Student: The target is a nucleotidyltransferase from the Bacteroidota/Chlorobiota group, perhaps one domain of it.
Target sequence: MTFSEKYLKRLAIFEKALKKFQNLLSLNLELNILIEVASKRFEYTFETMWKVLKLYLSEIKGIECNSPMDCIKAAYQNELIPERYEQDFIEMVKLKNEIVHIYNDEIALKIYHQIIPEYINAMTVVYENLKKEM
Starting nanobody, the first reference, numbered sequentially along the chain: EVQLQASGGGFVQPGGSLRLSCAASGATLDSYVMGWFRQAPGKEREFVSAIRTGSVERHYYADSVKGRFTISRDNSKNTVYLQMNSLRAEDTATYYCAWARYRYKLYNPDYWGQGTQVTVSS

Predicted structure:
């Protein structure tokens, strides 16, 4: 199986972003600061993920996808996203557009704190599936 | 437009059980989240439990209720249940059901039901 240099670079960028996002779980930050950092790392990690999915689908499956939602659906149809996580990725696409409205609400902070590990886990599974294809 | 009808509250002794119901009408059959919040007098409203529909059903619980409360759903009636076991005095509150399109929006749900009172006392 042959992967382009462009793909390998994109996968490495996603891996690095994901590791920074994962490391957030071990930091002892004040909740407000935690949510701000998590939001930034979520945005970057998700962006790098759907871009590497786009490149994988194009180069390996011959499938073009042109938006985050389009690429998430194609990745699901091609077994890169397990059924268990399908709704999580749909929610991530939507959250990306609304994340700035969550801050400074006690209930929102607690709910978002529960969501962060789940999104990290979901994107970790996608990374592991991409690694298995190598 | 969604309307929520909560029921099943009551009086119970510590260690007892109650089952709350929340029936949704006007809801779409798409993926959504329904959940329970509670508010004791003089306290902020707090998250209790939620169920997310879709390809794979997901259940969520506040740490304070894990192992004692179980959330479930009857899709044919658009009804969500909260089975509350091993009830404690600190579970006394008005319980509200809520509906949201996505889990991250549960902090400000699209629709709220009426409260139903749960009182745990000897």
């Amino acid at each position: 199986m042959t992967f382009s240099e462009k793909y390998l670079k994109r996968l490495a960028i996603f891996e690095k972003a994901l590791k920074k996002f994962q490391n957030l779980l071990s930091l002892n930050l004040e909740l407000n600061i935690l949510i701000e950092v998590a939001s930034k790392r979520f945005e970057y990690t998700f962006e790098t993920m759907w871009k590497v999915l786009k490149l994988y689908l194009s180069e390996i499956k011959g499938i073009e996808c042109n938006s985050p939602m389009d690429c998430i659906k194609a990745a699901y149809q091609n077994e890169l996203i397990p059924e268990r996580y399908e709704q999580d990725f749909i929610e991530m696409v939507k959250l990306k557009n609304e994340i700035v409205h969550i801050y400074n609400d006690e209930i929102a902070l607690k709910i978002y704190h529960q969501i962060i590990p789940e999104y990290i886990n979901a994107m970790t599974v996608v990374y592991e599936n991409l690694k298995k294809e190598m | 437009e969604v309307q929520l009808q909560a029921s099943g509250g009551g009086f119970v002794q510590p260690g007892g059980s109650l089952r709350l119901s929340c029936a949704a009408s006007g809801a779409t059959l798409d993926s959504y989240v329904m959940g329970w919040f509670r508010q004791a007098p003089g306290k902020e409203r707090e998250f209790v439990s939620a169920i997310r529909t879709g390809s794979v059903e997901r259940h969520y619980y506040a740490d304070s209720v894990k192992g004692r409360f179980t959330i479930s759903r009857d899709n044919s009636k658009n009804t969500v249940y909260l089975q509350m076991n091993s009830l404690r005095a600190e579970d006394t509150a008005t319980y509200y059901c809520a509906w949201a399109r996505y889990r991250y929006k549960l902090y400000n749900p699209d629709y709220w039901g009426q409260g139903t009172q749960v009182t745990v006392s000897s």
Every structure and outcome here is a structure prediction model's view of the interface, not a lab result.
The first mutant carries V56G in CDR2 and R103S in CDR3. If these were the only differences from the reference, would binding remain the same?

Tutor: No, it is predicted to increase, so both swaps carry forward. R103 makes a salt bridge with the target's E118 and an H-bond to its Q114. S103 gives those up, but its side chain H-bonds to target E91, and the backbone H-bond to E91 stays. V56 rests on target E83 and R84, which G56 only grazes. Perhaps the smaller side chains let the loops settle better, since binder Y60 now reaches target I115, but the contacts don't fully explain the gain.

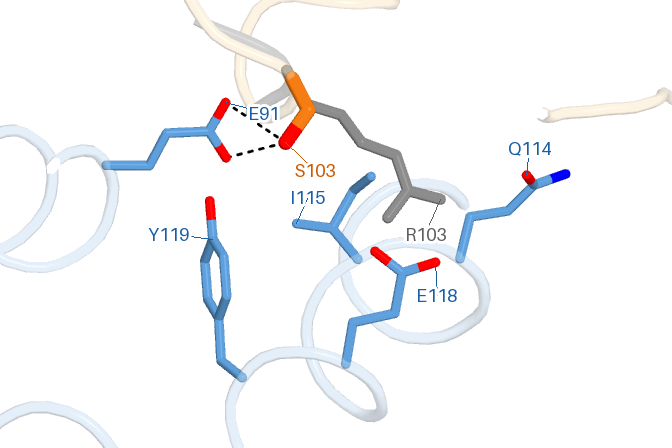
Close-up of R103S, with the old side chain gray, the new one orange and target residues including E91, Q114, I115 and E118 blue. The close-ups each come from a single predicted structure, whose polar contacts are dashed; the description keeps to bonds found in a majority of the models.

Student: True or false: with S55F in CDR2 and S103D in CDR3, the binder no longer binds the target as well as the reference.

Tutor: True, it is predicted to bind far less well, and the reference stands. S55 touches target E83 and H-bonds to E86; F55 keeps only the E83 contact. D103 keeps the backbone H-bond to E91 but loses the side-chain one, and now sits near the like charges of D88 and E91. That repulsion is a likely cost, though the two swaps aren't separated.

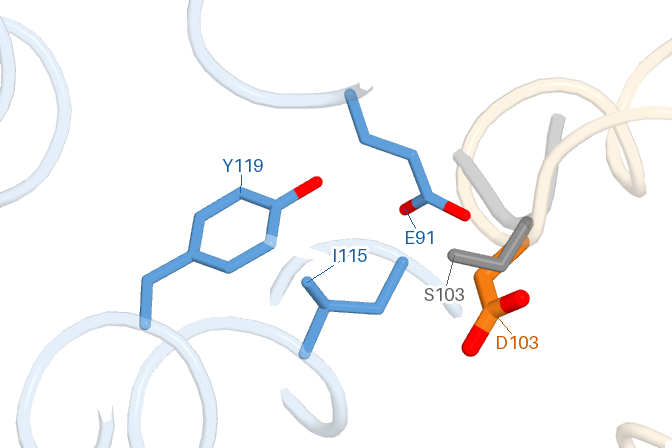
Close-up of S103D, with target residues E91, I115 and Y119.

Student: Next come S103H and Y104V, neighbors in CDR3. Is this mutant predicted to bind the target more strongly?

Tutor: No, it appears to bind much more weakly, so the reference is unchanged. H103 keeps its bonds to target E91 and adds E118, I115 and Y119. Y104 touches E91, K94, L95 and E98 and H-bonds to E98; V104 holds on to L95 and gains I111 and I115, but loses the rest. Valine's side chain can't H-bond, which may matter here. Binder R52 also loses its salt bridge with E91.

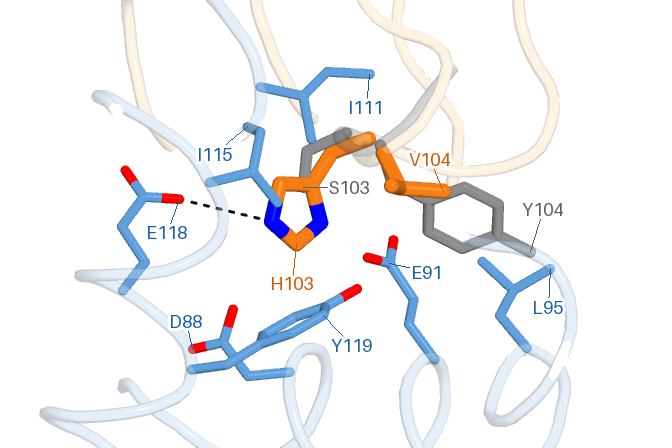
Close-up of S103H and Y104V, with target residues including E91, L95, I111, I115 and E118.

Student: If S103Y and Y107N, both in CDR3, were the only differences from the reference, would binding remain the same?

Tutor: No, it is predicted to decrease, and neither swap is kept. Y103 lies against target I111, Q114 and I115, but both H-bonds to E91 are gone. Y107 touches I107 and K110; N107 touches I107 and A108 and H-bonds to D105. Greater bulk at 103 apparently doesn't make up for the lost polar bonds, although Y107N may share the blame.

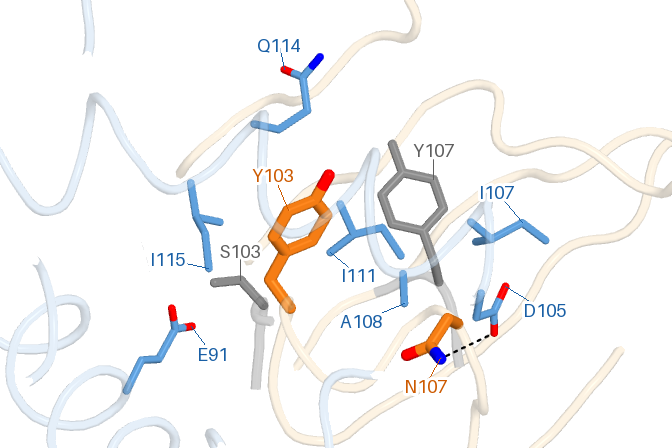
Close-up of S103Y and Y107N, with target residues including E91, D105, I107, I111 and I115.

Student: True or false: with L29S in CDR1 and G56V in CDR2, the binder no longer binds the target as well as the reference.

Tutor: True, it is predicted to bind less well, and the reference stays. Position 29 has no steady target contact with either residue. V56, the starting design's residue, rests on target R84, where G56 only grazes E83 and R84. The contacts don't explain the drop: the valine touches the target more firmly, yet the prediction is worse.

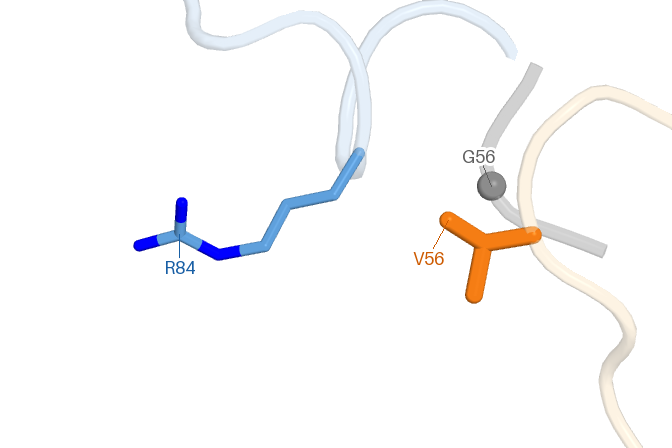
Close-up of G56V, with target residue R84.

Student: Is the mutant with D30S in CDR1 and T53V in CDR2 predicted to bind the target more strongly?

Tutor: No, it appears comparable, so the reference is kept. Neither position has a steady contact with the target before or after. The pair exchanges a charged and a polar residue for a polar and a greasy one, and the likely reason so little changes is that neither side chain takes part in the interface.

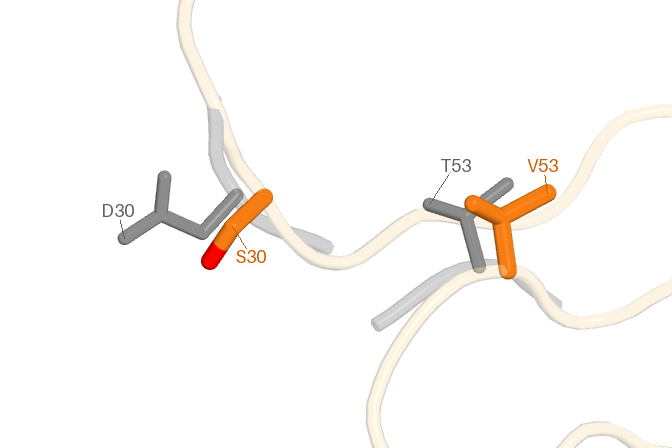
Close-up of D30S and T53V, with no target residue near enough to be drawn.

Student: If S31D in CDR1 and R58Y in CDR2 were the only differences from the reference, would binding remain the same?

Tutor: No, it is predicted to decrease sharply, and the reference holds. S31 H-bonds to target Q87; D31 only touches it. R58 forms salt bridges with D88 and E118 and H-bonds to the backbone of R84. Y58 keeps just a contact with E118. Tyrosine has no positive charge to offer those acids, a probable part of the loss, even though binder R52 picks up a salt bridge with E118.

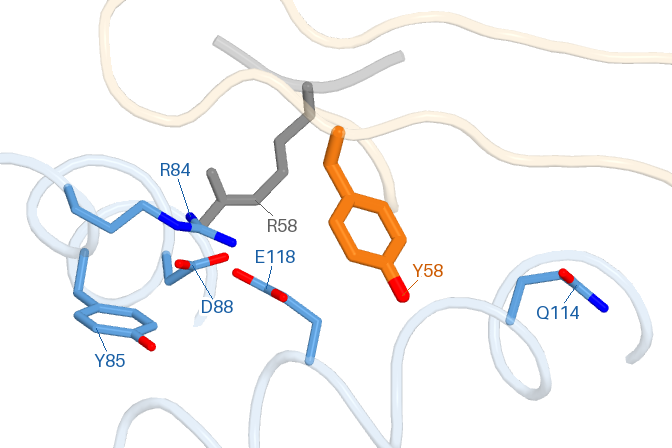
Close-up of R58Y, with target residues including R84, D88, Q114 and E118.

Student: True or false: with R52S and R58L, both in CDR2, the binder no longer binds the target as well as the reference.

Tutor: True, it is predicted to bind far less well, and the reference stands. R52 makes salt bridges with target D88 and E91, and R58 with D88 and E118. For the mutant, the model doesn't settle on a placement it trusts, so there are no new contacts to compare. Removing two positive charges from an acidic patch is a plausible cause.

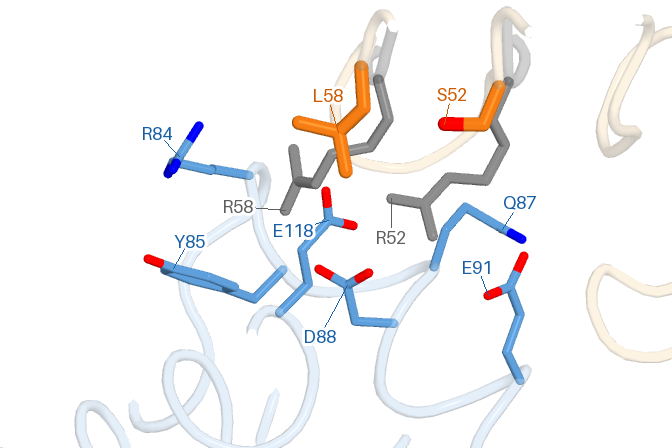
R52S and R58L laid onto the earlier design's pose, with target residues including Q87, D88, E91 and E118.

Student: Is the mutant with R58H in CDR2 and Y104W in CDR3 predicted to bind the target more strongly?

Tutor: No, it appears to bind more weakly, so neither swap is adopted. H58 still touches target E118 but loses both salt bridges and the H-bond to the backbone of R84. W104 keeps Y104's contacts, adds Y119 and H-bonds to the backbone of E91, but loses the H-bond to E98. As W104 stays well engaged, the lost charge pairing at 58 may weigh more, but this mutant can't prove it.

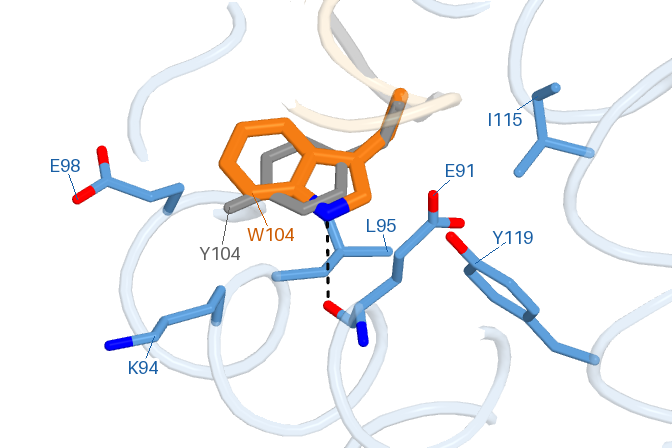
Close-up of Y104W, with target residues including E91, K94, L95, E98 and Y119.

Student: If S31Q in CDR1 and Y104M in CDR3 were the only differences from the reference, would binding remain the same?

Tutor: No, it is predicted to fall a long way, and the reference is unchanged. Q31 keeps both the H-bond and the contact with target Q87. M104 shifts to a greasy set, L95, I99, I111, I115 and Y119, and loses E91, K94 and E98. Suspicion falls on Y104M, perhaps because methionine lacks tyrosine's hydroxyl for bonding to E98, but the pair isn't split.

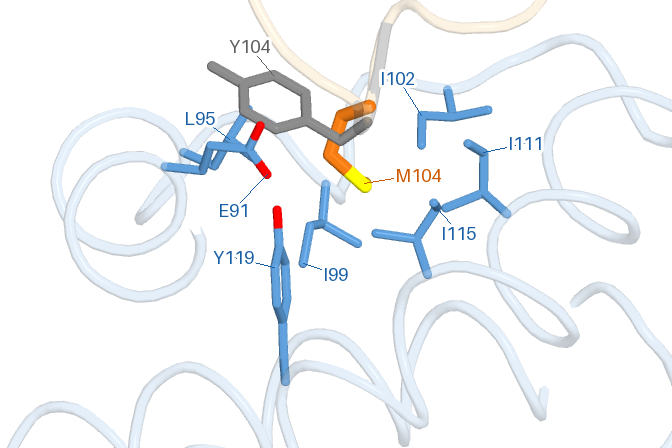
Close-up of Y104M, with target residues including E91, L95, I99, I111 and I115.

Student: True or false: with R52H in CDR2 and Y104Q in CDR3, the binder no longer binds the target as well as the reference.

Tutor: True, it is predicted to bind far less well, and the reference remains. Again the model finds no placement it trusts, so nothing can be read from new contacts. What is at stake is R52's salt bridges with target D88 and E91, and Y104's broad contact around L95 and E98. Glutamine is polar but has no aromatic ring, a possible part of the loss.

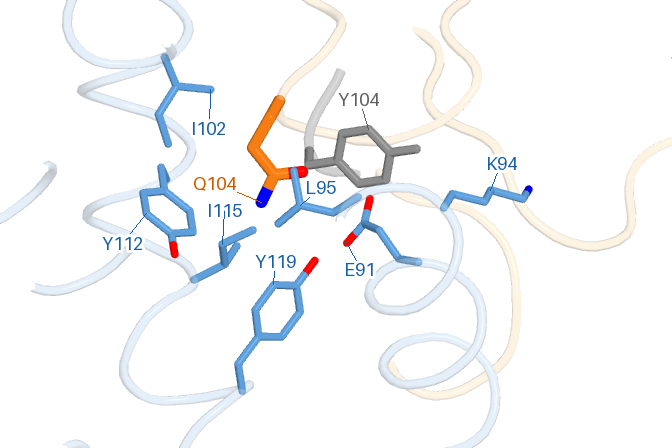
Close-up of Y104Q, with target residues including E91, K94, L95, I115 and Y119.

Student: Is the mutant with S31N in CDR1 and R58Y in CDR2 predicted to bind the target more strongly?

Tutor: No, it appears to bind more weakly, and the reference stays. N31 touches target Q87 without the H-bond. Y58 again keeps only E118, losing the salt bridges and the bond to the backbone of R84. R52 gains a salt bridge with E118 but also sits near the like charge of R84. The missing charge at 58 is the likelier cause, as R58Y also appears in the weaker S31D mutant.

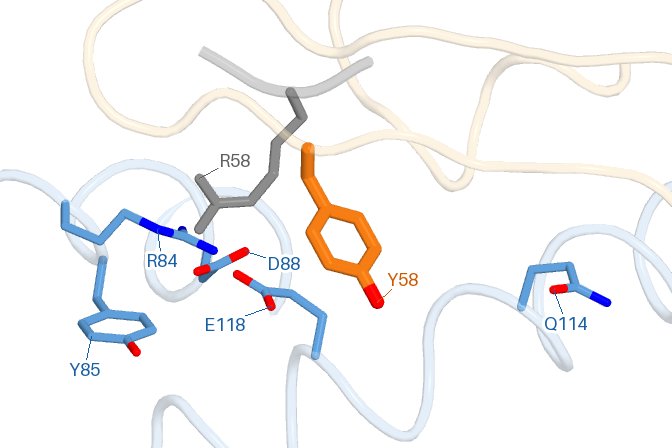
Close-up of R58Y in the mutant with S31N, with target residues including R84, D88, Q114 and E118.

Student: If T53V and G56V, both in CDR2, were the only differences from the reference, would binding remain the same?

Tutor: No, it is predicted to decrease, so the reference keeps G56 and T53. V53 only grazes target Q87, V56 rests on R84, and R52 loses its contact with Q87. T53V was part of a mutant predicted to be comparable, so G56V is the likelier culprit, though its contacts don't show why.

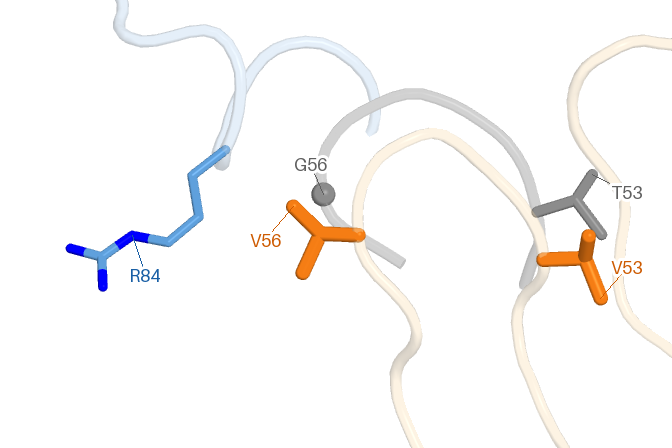
Close-up of T53V and G56V, with target residue R84.

Student: True or false: with S103N and Y104R in CDR3, the binder no longer binds the target as well as the reference.

Tutor: True, it is predicted to bind far less well, and both swaps are dropped. N103 keeps a side-chain H-bond to target E91 and touches I115, but the backbone H-bond disappears. R104 touches only L95 and V100, losing E91, K94 and E98. Arginine is not aromatic, and the site may miss tyrosine's ring, but S103N could contribute too.

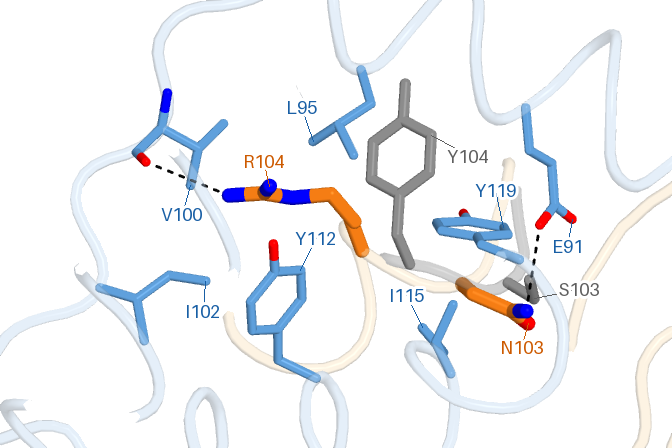
Close-up of S103N and Y104R, with target residues including E91, L95, V100 and I115.

Student: Is the mutant with G56Q and R58N in CDR2 predicted to bind the target more strongly?

Tutor: No, it appears to bind more weakly, and the reference holds. Q56 gains an H-bond to target R84. N58 H-bonds to E118 and touches it, but the salt bridges with D88 and E118 and the bond to the backbone of R84 are lost. An uncharged asparagine is probably a poorer partner for two acids, though G56Q may also cost something.

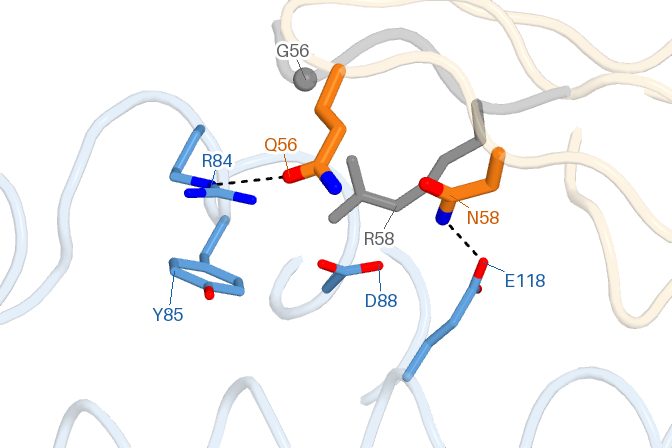
Close-up of G56Q and R58N, with target residues R84, Y85, D88 and E118.

Student: If R52H in CDR2 and Y102F in CDR3 were the only differences from the reference, would binding remain the same?

Tutor: No, it is predicted to decrease sharply, and the reference is unchanged. F102 touches target E91 and K94 just as Y102 does. H52 H-bonds to E91 but loses the salt bridges with D88 and E91 and the contact with Q87. R58 also loses its bond to the backbone of R84. The contacts point toward R52H, perhaps because histidine is mostly uncharged at neutral pH.

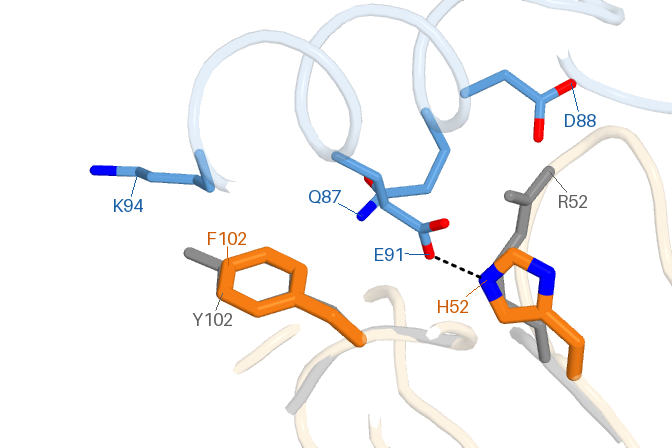
Close-up of R52H and Y102F, with target residues Q87, D88, E91 and K94.

Student: True or false: with K105R and L106I in CDR3, the binder no longer binds the target as well as the reference.

Tutor: False; it is predicted to bind better, so both swaps carry forward. K105 has no steady target contact, while R105 forms a salt bridge with target E98. Position 106 has none before or after. Nearby, Y104 gains an H-bond to the backbone of L95 and touches I111, as does Y107. The new charge pairing is a reasonable explanation, though L106I isn't tested separately.

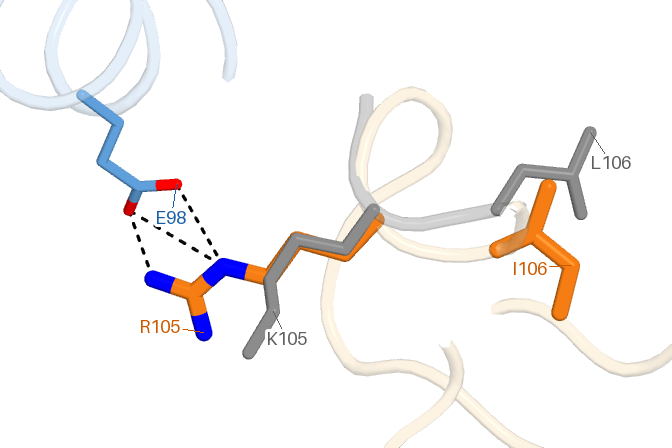
Close-up of K105R and L106I, with target residue E98.

Student: Which design is the overall best?

Tutor: This one, which differs from the start by V56G, R103S, K105R and L106I and is predicted to bind far more strongly than it.
Best design: EVQLQASGGGFVQPGGSLRLSCAASGATLDSYVMGWFRQAPGKEREFVSAIRTGSGERHYYADSVKGRFTISRDNSKNTVYLQMNSLRAEDTATYYCAWARYSYRIYNPDYWGQGTQVTVSS

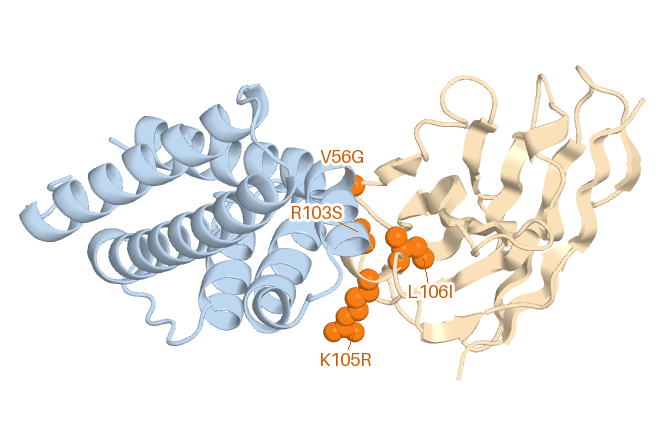
The whole final complex, target pale blue and binder pale orange, with the side chains that differ from the start as orange spheres.

Student: So what does this target want from a binder?

Tutor: The predictions favor positive charge facing its acids. Arginine at 52 pairs with target D88 and E91, and arginine at 58 with D88 and E118; every mutant that replaces either is predicted to be weaker, though always alongside a second swap. Arginine at 105 adds E98.

They also favor tyrosine at 104, which combines a ring resting around L95 with an H-bond to E98. Valine, methionine, glutamine, arginine and even tryptophan all appear in weaker mutants, again never alone. Y107 offers a similar aromatic surface to I107, I111 and I115, but only asparagine is tried there, with S103Y.

At 103, small, polar serine beside E91 looks best; aspartate, histidine, tyrosine and asparagine all come in weaker pairs. Glycine at 56 seems better than valine, for reasons the contacts don't reveal. Positions 30 and 53 look tolerant.

What to avoid, then, is acid next to D88 and E91, the loss of the arginines at 52 and 58, and trading Y104 for a side chain that is merely greasy or merely polar.